# Fitting a small helical binder to the charged groove of VapC

Our target is ribonuclease VapC, the toxin half of a bacterial toxin–antitoxin pair. The site we want to cover poses a mixed chemical problem. Its helices offer a greasy patch, with Leu14, Phe15, Ala57, Ala60 and Ala61. Around that patch sits a crowd of charge: Arg26, Arg52, Arg68 and Arg73 on one side of the ledger, Asp16, Asp18 and Asp67 on the other, with His22 and His64 nearby. A binder has to bury the greasy part and still give the charges suitable partners.

Every structure and every binding outcome here is a computer prediction from modelled complexes; nothing was measured.

The target sequence: MTVLIAGTSGLFSLFDADAPEHAACRKAVADASHLVVSPLVLAELDYLLSTRVGPQAAHAALGHVRDRAAVRRYAVPEIEPHLSAALVTMRRYPQIGLTDTMNVVMAAEYHTDAILTLDRRHFRMVRPLTGHTAFRLWPDDCQ

The binder we start from, a 63-residue minibinder: MTVEELEALILKIADELFDVEEKSVFKKFPSKNKPKYDKQIEELQAKLADAFEAYEKQKAKEA

Backbone model:
Amino acid sequence: MTVLIAGTSGLFSLFDADAPEHAACRKAVADASHLVVSPLVLAELDYLLSTRVGPQAAHAALGHVRDRAAVRRYAVPEIEPHLSAALVTMRRYPQIGLTDTMNVVMAAEYHTDAILTLDRRHFRMVRPLTGHTAFRLWPDDCQ
Amino acid sequence: MTVEELEALILKIADELFDVEEKSVFKKFPSKNKPKYDKQIEELQAKLADAFEAYEKQKAKEA
């Protein structure tokens, strides 16, 4: 089973039952060994859910993450140990922002090439920091 | 219950909890039955915590 790094767009679709990709994202998370959710992704998710779905959905999504982290289905890791690697990576790929960069670094830390995301163009241009040749972008690549 | 059976129970409860969360709040127009679903969520959250506690105890015995 694969460790899955949570991208903001995929996690947003997980918490919007009306999203076209909702069922695929939910299946992808269920099929992972566990989901890694950076605090930077949580901040972006809160903004998107509050504005596009509703503030009650944003509150419930945070509760959902809390509940699964408490039982080790999700992980919400610290950011500080990864800031140096993130700076190096952002210099190499200036077209990606800090949140996506942190997910690249987290993938290396968790020894995975799997990211939950719908931002396919961004991540197709970026190579894993490990020996993997390319990222697997779930749900599209999870088969 | 074995460690493996408790892991499966945790996953089952988490999935049931997600089903109720979707009905209550993860929609553009939250359900009119939100108070009922919020009570169900609270009950399932407690079951999830209990299952995890049992899992941790059993895991410690098998270590």

Its first helix lies along the groove, and a second helix adds contacts near the target's Asp67 and Val71. Each variant below changes the working design, meaning the best one so far by prediction.

## L17Y + V25I

Both substitutions fall on helix 1. Leu17 rests against the target's Arg68, and Val25 sits on the target's Ala60. Tyrosine brings a ring and a hydroxyl; isoleucine adds one carbon to valine.

Judged against the working design, L17Y + V25I confers much diminished predicted binding to the target. The model finds no trustworthy placement for the variant, so there are no new contacts to read. Extra bulk at one or both positions may be hard to accommodate, but the pair can't be separated. The starting design stays.

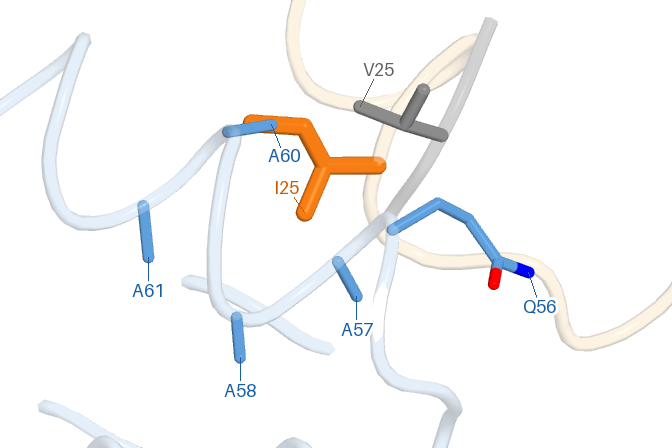
Close-up of V25I laid onto the earlier design's pose, with the old side chain gray, the new one orange, and target residues including Gln56, Ala57 and Ala60 blue. These views use one predicted model apiece and draw its polar contacts as dashes; the description keeps to bonds found in a majority of the models.

## V25P + F52W

Here is Val25 again, still against the target's Ala60, now with proline. On helix 2, Phe52 covers the target's Val71 and Arg72, and tryptophan replaces it.

Predicted binding with V25P + F52W worsens. The binder shifts in its modelled pose. Pro25 has no lasting contact with the target, while Trp52 reaches the target's Arg66 and Ala70 and hydrogen-bonds to its Asp67. Proline fits poorly inside a helix, which may be part of the cost. The working design is unchanged.

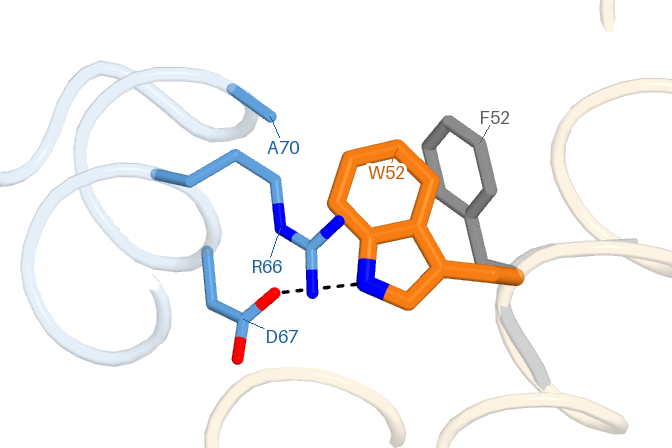
Close-up of F52W, with the old binder laid onto the new pose and the target's Arg66, Asp67 and Ala70 drawn.

## K27R + A46G

Lys27, in the loop after helix 1, only grazes the target's Ala17, Asp18 and Val53. Ala46, on helix 2, has no steady contact with the target. Arginine keeps the positive charge at 27; glycine removes a methyl group at 46.

Per the run, K27R + A46G appears to boost binding, so this variant becomes the working design. Yet the modelled contacts hardly move: Arg27 lightly meets the target's Asp18 and Val53, and Gly46 still touches nothing. They don't explain the gain, or say which substitution earns it.

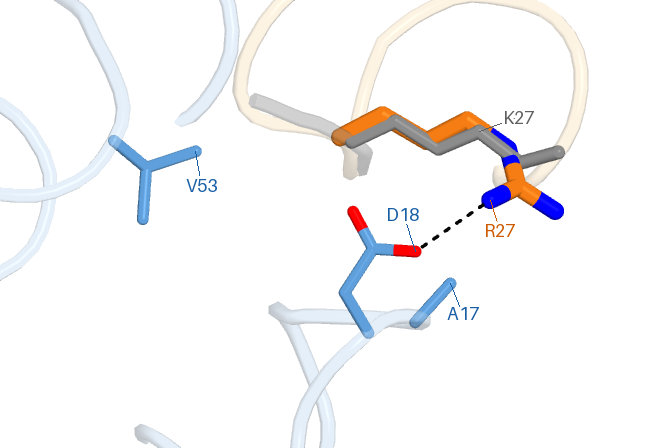
Close-up of K27R beside the target's Ala17, Asp18 and Val53.

## A14T + Y55W

Ala14, on helix 1, contributes a backbone hydrogen bond to the target's Arg68. Tyr55, on helix 2, has no steady target contact at this stage. Threonine adds a small polar group, tryptophan a large aromatic one.

In the event of A14T + Y55W, predicted affinity for the target will probably stay put. The pose shifts: Thr14 leans on the target's Ala30 and hydrogen-bonds to its Arg73, while Trp55 meets the target's Ser33 and His34. Elsewhere, Glu21 gives up its contact with the target's His64. Gains and losses may roughly cancel. We carry on from the K27R + A46G design.

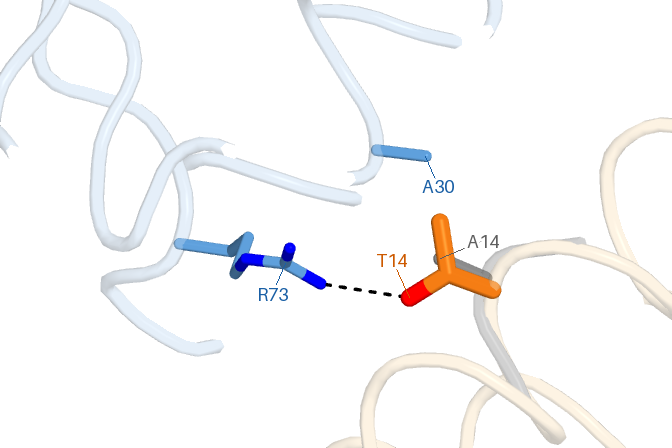
Close-up of A14T, with the old binder laid onto the new pose and the target's Ala30 and Arg73 drawn.

## L11R + E21Q

Two more helix 1 positions. Leu11 lies against the target's Arg73. Glu21 has a conflicted position: it hydrogen-bonds to the target's His64 and forms a salt bridge with its Arg68, but it also sits near Asp67, a target residue of the same negative charge. Glutamine keeps the shape and drops the charge.

Flag on L11R + E21Q: possible predicted affinity gain. The variant becomes the working design. Arg11 hydrogen-bonds to the backbone of the target's Val71 and still covers Arg73. Gln21 merely brushes the target's Ala60, while the binder's Asp15 switches its salt bridge from the target's Arg26 to its Arg68. Relief from the repulsion at Asp67 may help, though Arg11 could equally deserve the credit.

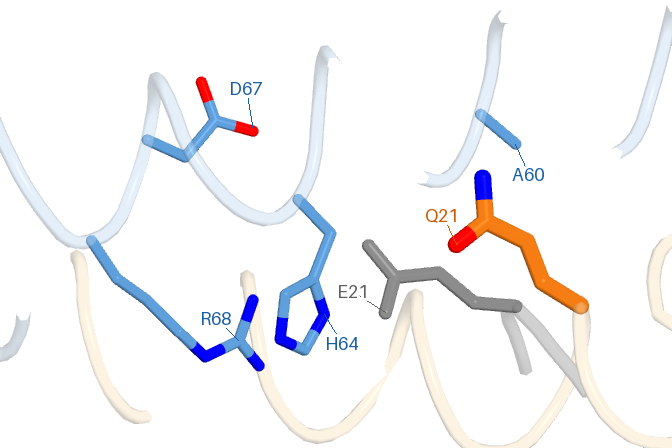
Close-up of E21Q with the target's Ala60, His64, Asp67 and Arg68.

## R11Q + E22D

The new Arg11 becomes glutamine, putting its bond to the target's Val71 backbone and its cover of Arg73 at stake. Next to position 21, Glu22 hydrogen-bonds to the target's His22 and pairs with its Arg26. Aspartate keeps that negative charge on a shorter side chain.

Judged against the working design, R11Q + E22D confers greatly diminished predicted binding to the target. No reliable pose emerges. The shorter aspartate may not reach its partners as well, but the loss belongs to the pair. Arg11 and Glu22 remain.

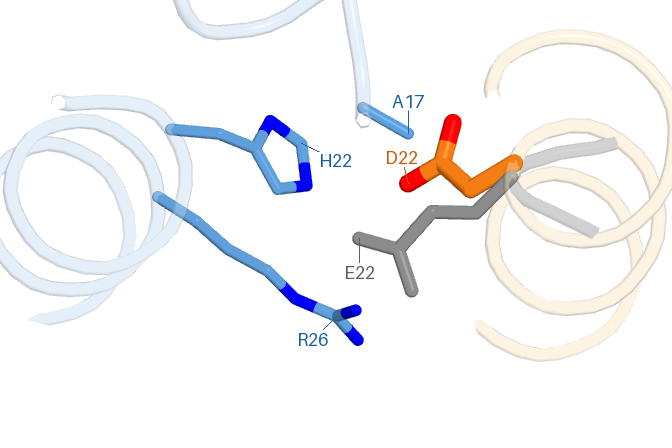
Close-up of E22D laid onto the earlier design's pose, with the target's Ala17, His22 and Arg26.

## I10T + E22Q + F26A + Y55L

Four substitutions at once. Ile10 sits on the target's Val71, as does Tyr55, which also hydrogen-bonds to the backbone of the target's Ala70. Glu22 holds His22 and Arg26. Phe26, near the end of helix 1, fills the greasy patch formed by the target's Phe15, Ala57, Ala60 and Ala61, and its backbone bonds to that of Ala17.

Predicted binding with I10T + E22Q + F26A + Y55L worsens dramatically. The model can't settle on a dependable complex. Alanine is much smaller than phenylalanine and may leave the greasy patch underfilled, but four changes together assign no individual blame. None is kept.

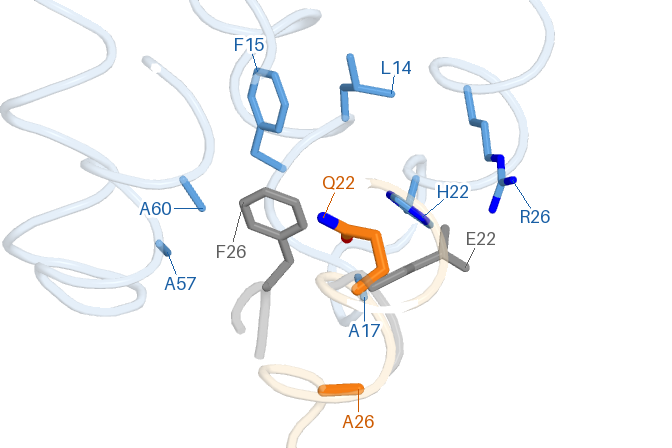
Close-up of F26A and E22Q laid onto the earlier design's pose, with target residues including Phe15, His22, Arg26 and Ala60.

## E22S + F26I

The same two helix 1 positions return with different replacements. Serine is short and uncharged where Glu22 meets the target's His22 and Arg26. Isoleucine is greasy but not aromatic where Phe26 meets the target's Phe15 and alanines.

Per the run, E22S + F26I appears to compromise binding severely. Again there is no pose to trust. Serine cannot supply the negative charge that pairs with the target's Arg26, a likely contributor, though F26I is not cleared. We return to the working design.

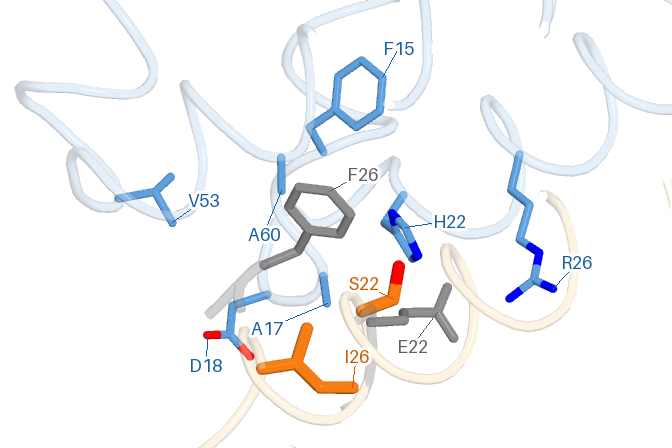
Close-up of F26I and E22S laid onto the earlier design's pose, with target residues including Phe15, Ala17, His22 and Arg26.

## R27N + K28E

Now the loop. In the working design Arg27 rests on the target's Ala17 and forms a salt bridge with its Asp18. Lys28 lightly touches the target's Asp18, Arg52 and Val53. Asparagine is neutral; glutamate is negative.

In the event of R27N + K28E, predicted affinity for the target will probably decrease, and by a lot. The modelled placement is unreliable. Both substitutions remove positive charge near the target's Asp18, which plausibly hurts. Arg27 and Lys28 stay.

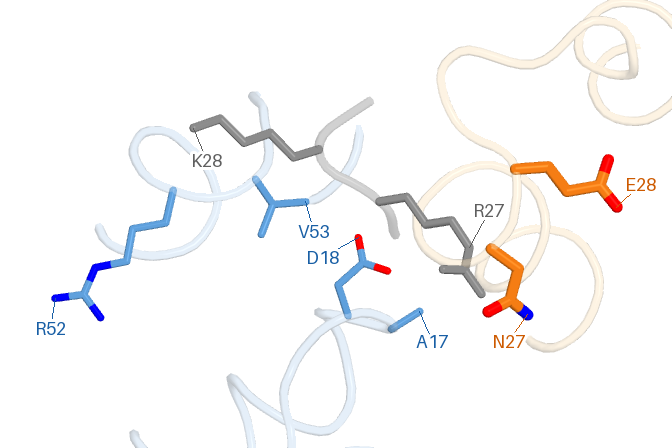
Close-up of R27N and K28E laid onto the earlier design's pose, with the target's Ala17, Asp18, Arg52 and Val53.

## R11D + Q21N

Arg11 still bonds to the target's Val71 backbone and covers Arg73; Gln21 still skims Ala60. Aspartate reverses the charge at 11, and asparagine shortens the side chain at 21.

Flag on R11D + Q21N: possible no-op for predicted affinity. Asp11 makes both a salt bridge and a backbone hydrogen bond to the target's Arg68, while Ala14 loses its own backbone bond there. Asn21 touches Ala60 as lightly as before. The new charge pairing may offset what Arg11 gave up. The working design holds its place.

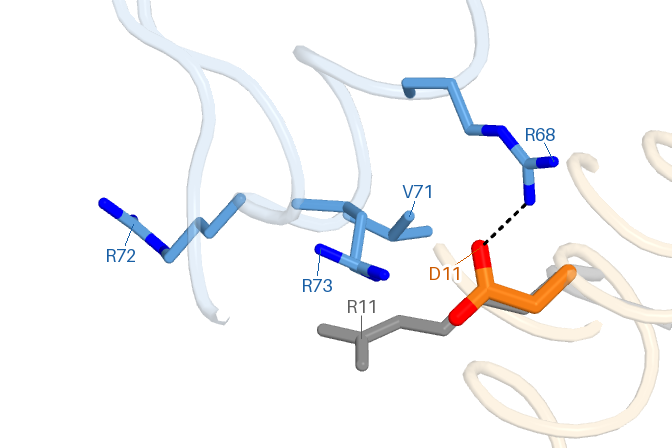
Close-up of R11D with the target's Arg68, Val71, Arg72 and Arg73.

## R11L + Q21R + P35A + A60E

Position 11 goes back to leucine, giving up arginine's bond to the target's Val71 backbone. Gln21, brushing the target's Ala60, becomes arginine. On helix 2, Pro35 and the binder's own Ala60 have no steady target contact; they become alanine and glutamate.

Judged against the working design, R11L + Q21R + P35A + A60E confers improved predicted binding to the target, and it takes over as the working design. Leu11 lies on the target's Val71 and Arg73, and Arg21 now rests firmly on its Ala60. Ala35 and Glu60 touch nothing. Leucine's nonpolar side chain may suit Val71, but the improvement belongs to the set of four.

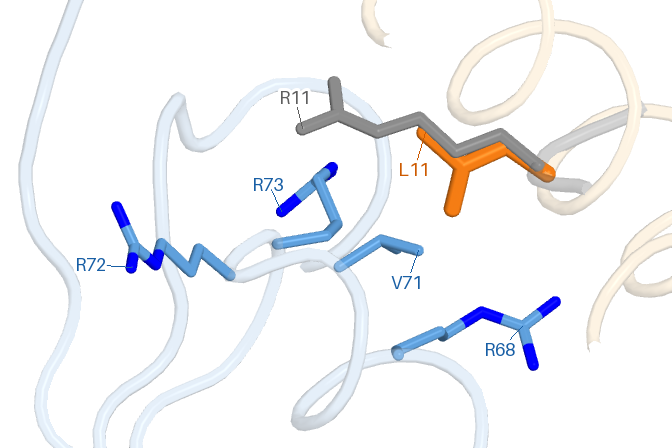
Close-up of R11L with the target's Arg68, Val71, Arg72 and Arg73.

## I10W + F52K

Ile10, on helix 1, covers the target's Val71. Phe52, on helix 2, covers its Asp67 and Ala70. One substitution adds a large aromatic side chain; the other replaces an aromatic one with a positive charge.

Predicted binding with I10W + F52K worsens by a wide margin. Trp10 actually touches both Asp67 and Val71, but Lys52 only skims the target's Ala70, and Ala14 loses its backbone bond to Arg68. Losing the aromatic cover at 52 may matter; Trp10's contacts alone wouldn't predict so large a drop. Neither change is carried forward.

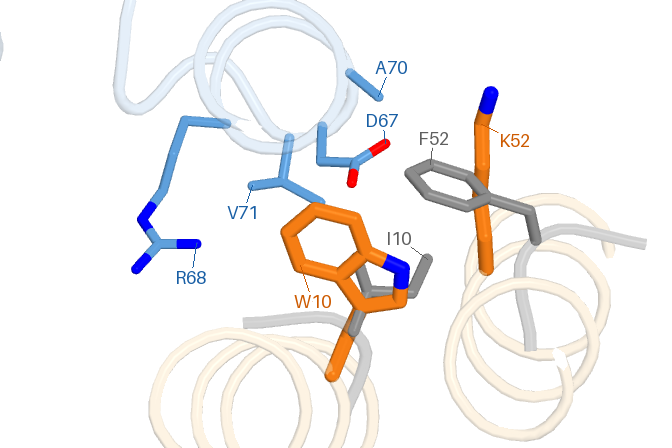
Close-up of I10W and F52K with the target's Asp67, Arg68, Ala70 and Val71.

## A14D + F26L

Ala14 gives its backbone hydrogen bond to the target's Arg68, and aspartate now brings a charge there. Phe26 remains in the greasy patch, and leucine offers a smaller, nonaromatic replacement.

Per the run, A14D + F26L appears to be neutral for predicted binding. Asp14 forms a salt bridge with the target's Arg68 and a hydrogen bond to His64, though it sits near the like-charged Asp67. Leu26 keeps Phe15, Ala57 and the backbone bond to Ala17, but loses Ala60 and Ala61. Leucine may still be greasy enough for the patch. With no gain, the working design stands.

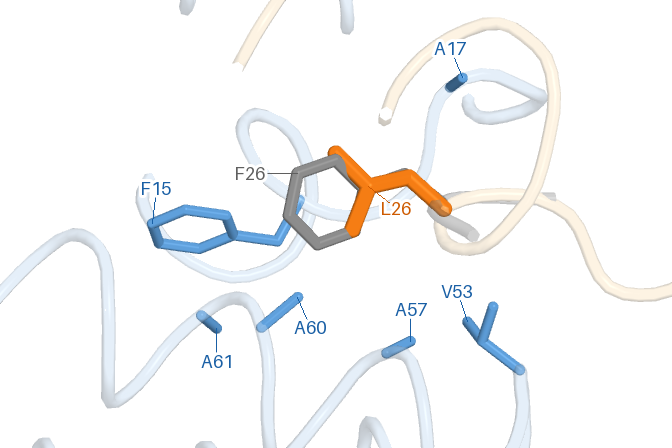
Close-up of F26L with target residues including Phe15, Ala17, Ala57, Ala60 and Ala61.

## E22A + Y55F

Glu22 still hydrogen-bonds to the target's His22 and pairs with its Arg26; alanine strips that side chain back. Tyr55, on helix 2, rests on the target's Val71, and phenylalanine removes only its hydroxyl.

In the event of E22A + Y55F, predicted affinity for the target will probably decrease. Ala22 just grazes the target's Ala17 and Arg26, whereas Phe55 keeps its place on Val71. The lost charge pairing at 22 is the likelier reason, though the two changes were never separated. Glu22 and Tyr55 stay.

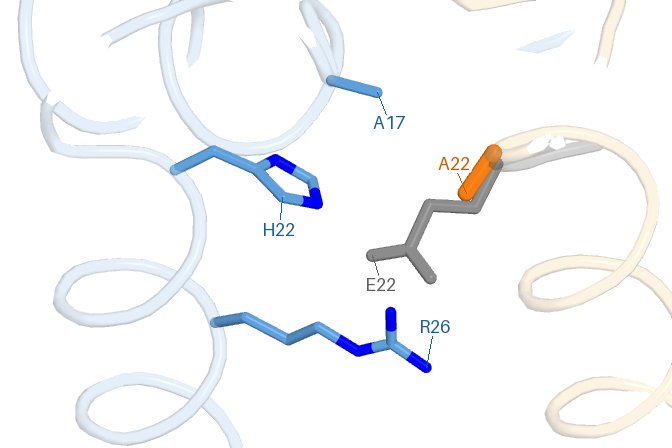
Close-up of E22A with the target's Ala17, His22 and Arg26.

## F18K + D19E

Midway along helix 1, Phe18 packs among the target's Leu14, Phe15, Arg26 and His64. Beside it, Asp19 forms a salt bridge with Arg26. Lysine puts a positive charge at 18; glutamate lengthens the acid at 19.

Flag on F18K + D19E: possible predicted affinity loss, and a large one. No convincing pose survives. A positive lysine is a poor match for a greasy pocket that also borders the target's Arg26. D19E can't be judged separately. Both originals are retained.

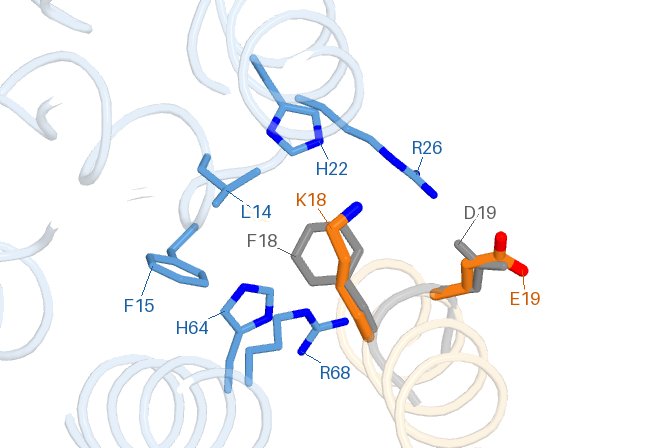
Close-up of F18K and D19E laid onto the earlier design's pose, with target residues including Leu14, Phe15, Arg26 and His64.

## D15A + F18L + E22Y + L48M

Asp15 pairs with the target's Arg68, Phe18 fills its pocket, and Glu22 holds His22 and Arg26. On helix 2, Leu48 barely meets the target's Asp67. The replacements are alanine, leucine, tyrosine and methionine.

Judged against the working design, D15A + F18L + E22Y + L48M confers severely diminished predicted binding to the target. The complex can't be modelled with confidence. Two negative charges facing target arginines disappear, a plausible cost, but the individual shares are unknown. All four substitutions are dropped.

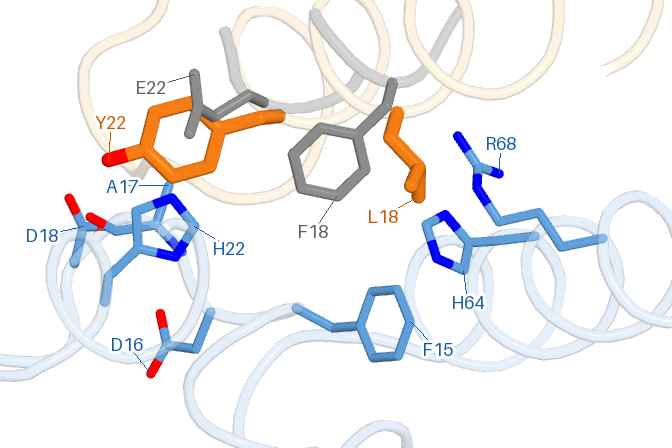
Close-up of F18L and E22Y laid onto the earlier design's pose, with target residues including Phe15, His22, His64 and Arg68.

## A14P + R21K + F26L + K28R

Ala14 offers its backbone bond to the target's Arg68, Arg21 rests on Ala60, Phe26 fills the greasy patch, and Lys28 skims Asp18, Arg52 and Val53. Proline, lysine, leucine and arginine replace them.

Predicted binding with A14P + R21K + F26L + K28R worsens greatly. Still, many contacts look respectable: Lys21 bonds to the backbone of the target's Ala60, Leu26 keeps Phe15 and Ala57, and Arg28 pairs with Asp16. Contact lists therefore don't explain the fall; proline's poor fit within helix 1 is one suspect. The working design remains.

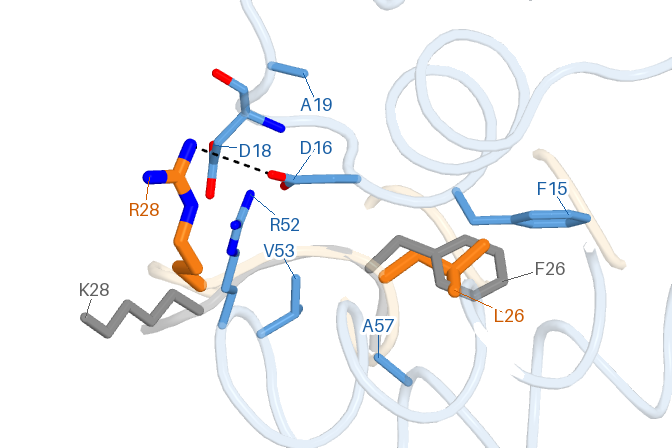
Close-up of F26L and K28R with target residues including Phe15, Asp16, Asp18, Arg52 and Ala57.

## V25T + R27I

Val25 now rests on the target's Gln56 and Ala57, and Arg27 pairs with its Asp18 while covering Ala17. Threonine adds polarity at 25; isoleucine removes the charge at 27.

Per the run, V25T + R27I appears to compromise binding badly. No dependable pose is found. Isoleucine cannot form the salt bridge with the target's Asp18, a likely part of the loss, with V25T's share unresolved. Val25 and Arg27 are kept.

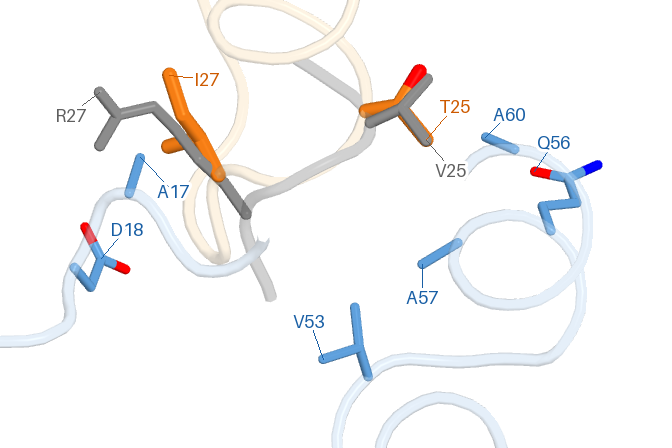
Close-up of V25T and R27I with target residues including Ala17, Asp18, Gln56 and Ala57.

## The design we end with

The overall best is the R11L + Q21R + P35A + A60E variant, built on the earlier accepted changes. It is predicted to bind far better than the starting design. Leucine is back at position 11, so the net differences are E21R, K27R, P35A, A46G and A60E.

The final binder sequence: MTVEELEALILKIADELFDVREKSVFRKFPSKNKAKYDKQIEELQGKLADAFEAYEKQKEKEA

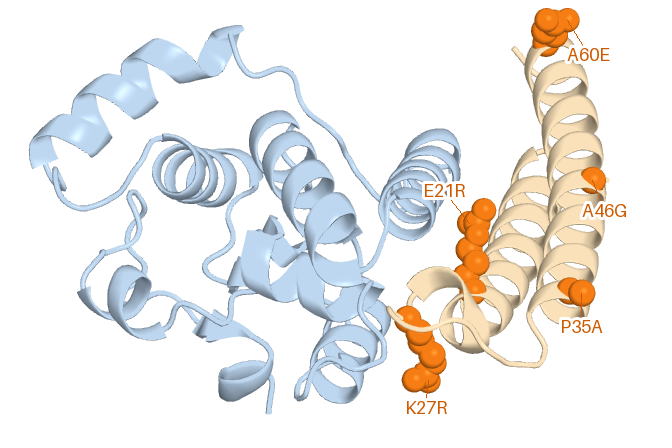
The whole final complex, with the target pale blue, the binder pale orange, and side chains that differ from the start shown as orange spheres.

## What this target wants from a binder

The predictions favor a first helix that is greasy on the face meeting the patch and acidic where it meets the arginines. Keep Phe18 against the target's Leu14 and Phe15; both variants that changed it fell far, though always with other changes. Position 26 wants a large nonpolar side chain: phenylalanine is the safe choice, and leucine held steady in one pairing. Val25 is best left alone, since isoleucine, proline and threonine all appeared in losing variants.

For charge, keep Glu22 facing the target's His22 and Arg26. Five replacements there all came with losses, even aspartate, although none was tested alone. Asp15 and Asp19 also pair with target arginines and deserve caution. In the loop, favor arginine at 27, near the target's Asp18, over a neutral side chain.

Some positions are more forgiving. Position 11 accepts leucine, arginine or aspartate in suitable company, and position 21 does well without its original negative charge. On helix 2, an aromatic residue at 52 looks preferable to lysine, and phenylalanine over tryptophan. Avoid proline within helix 1. Above all, don't judge a design by its list of contacts: some variants kept plenty and were still predicted to bind far worse.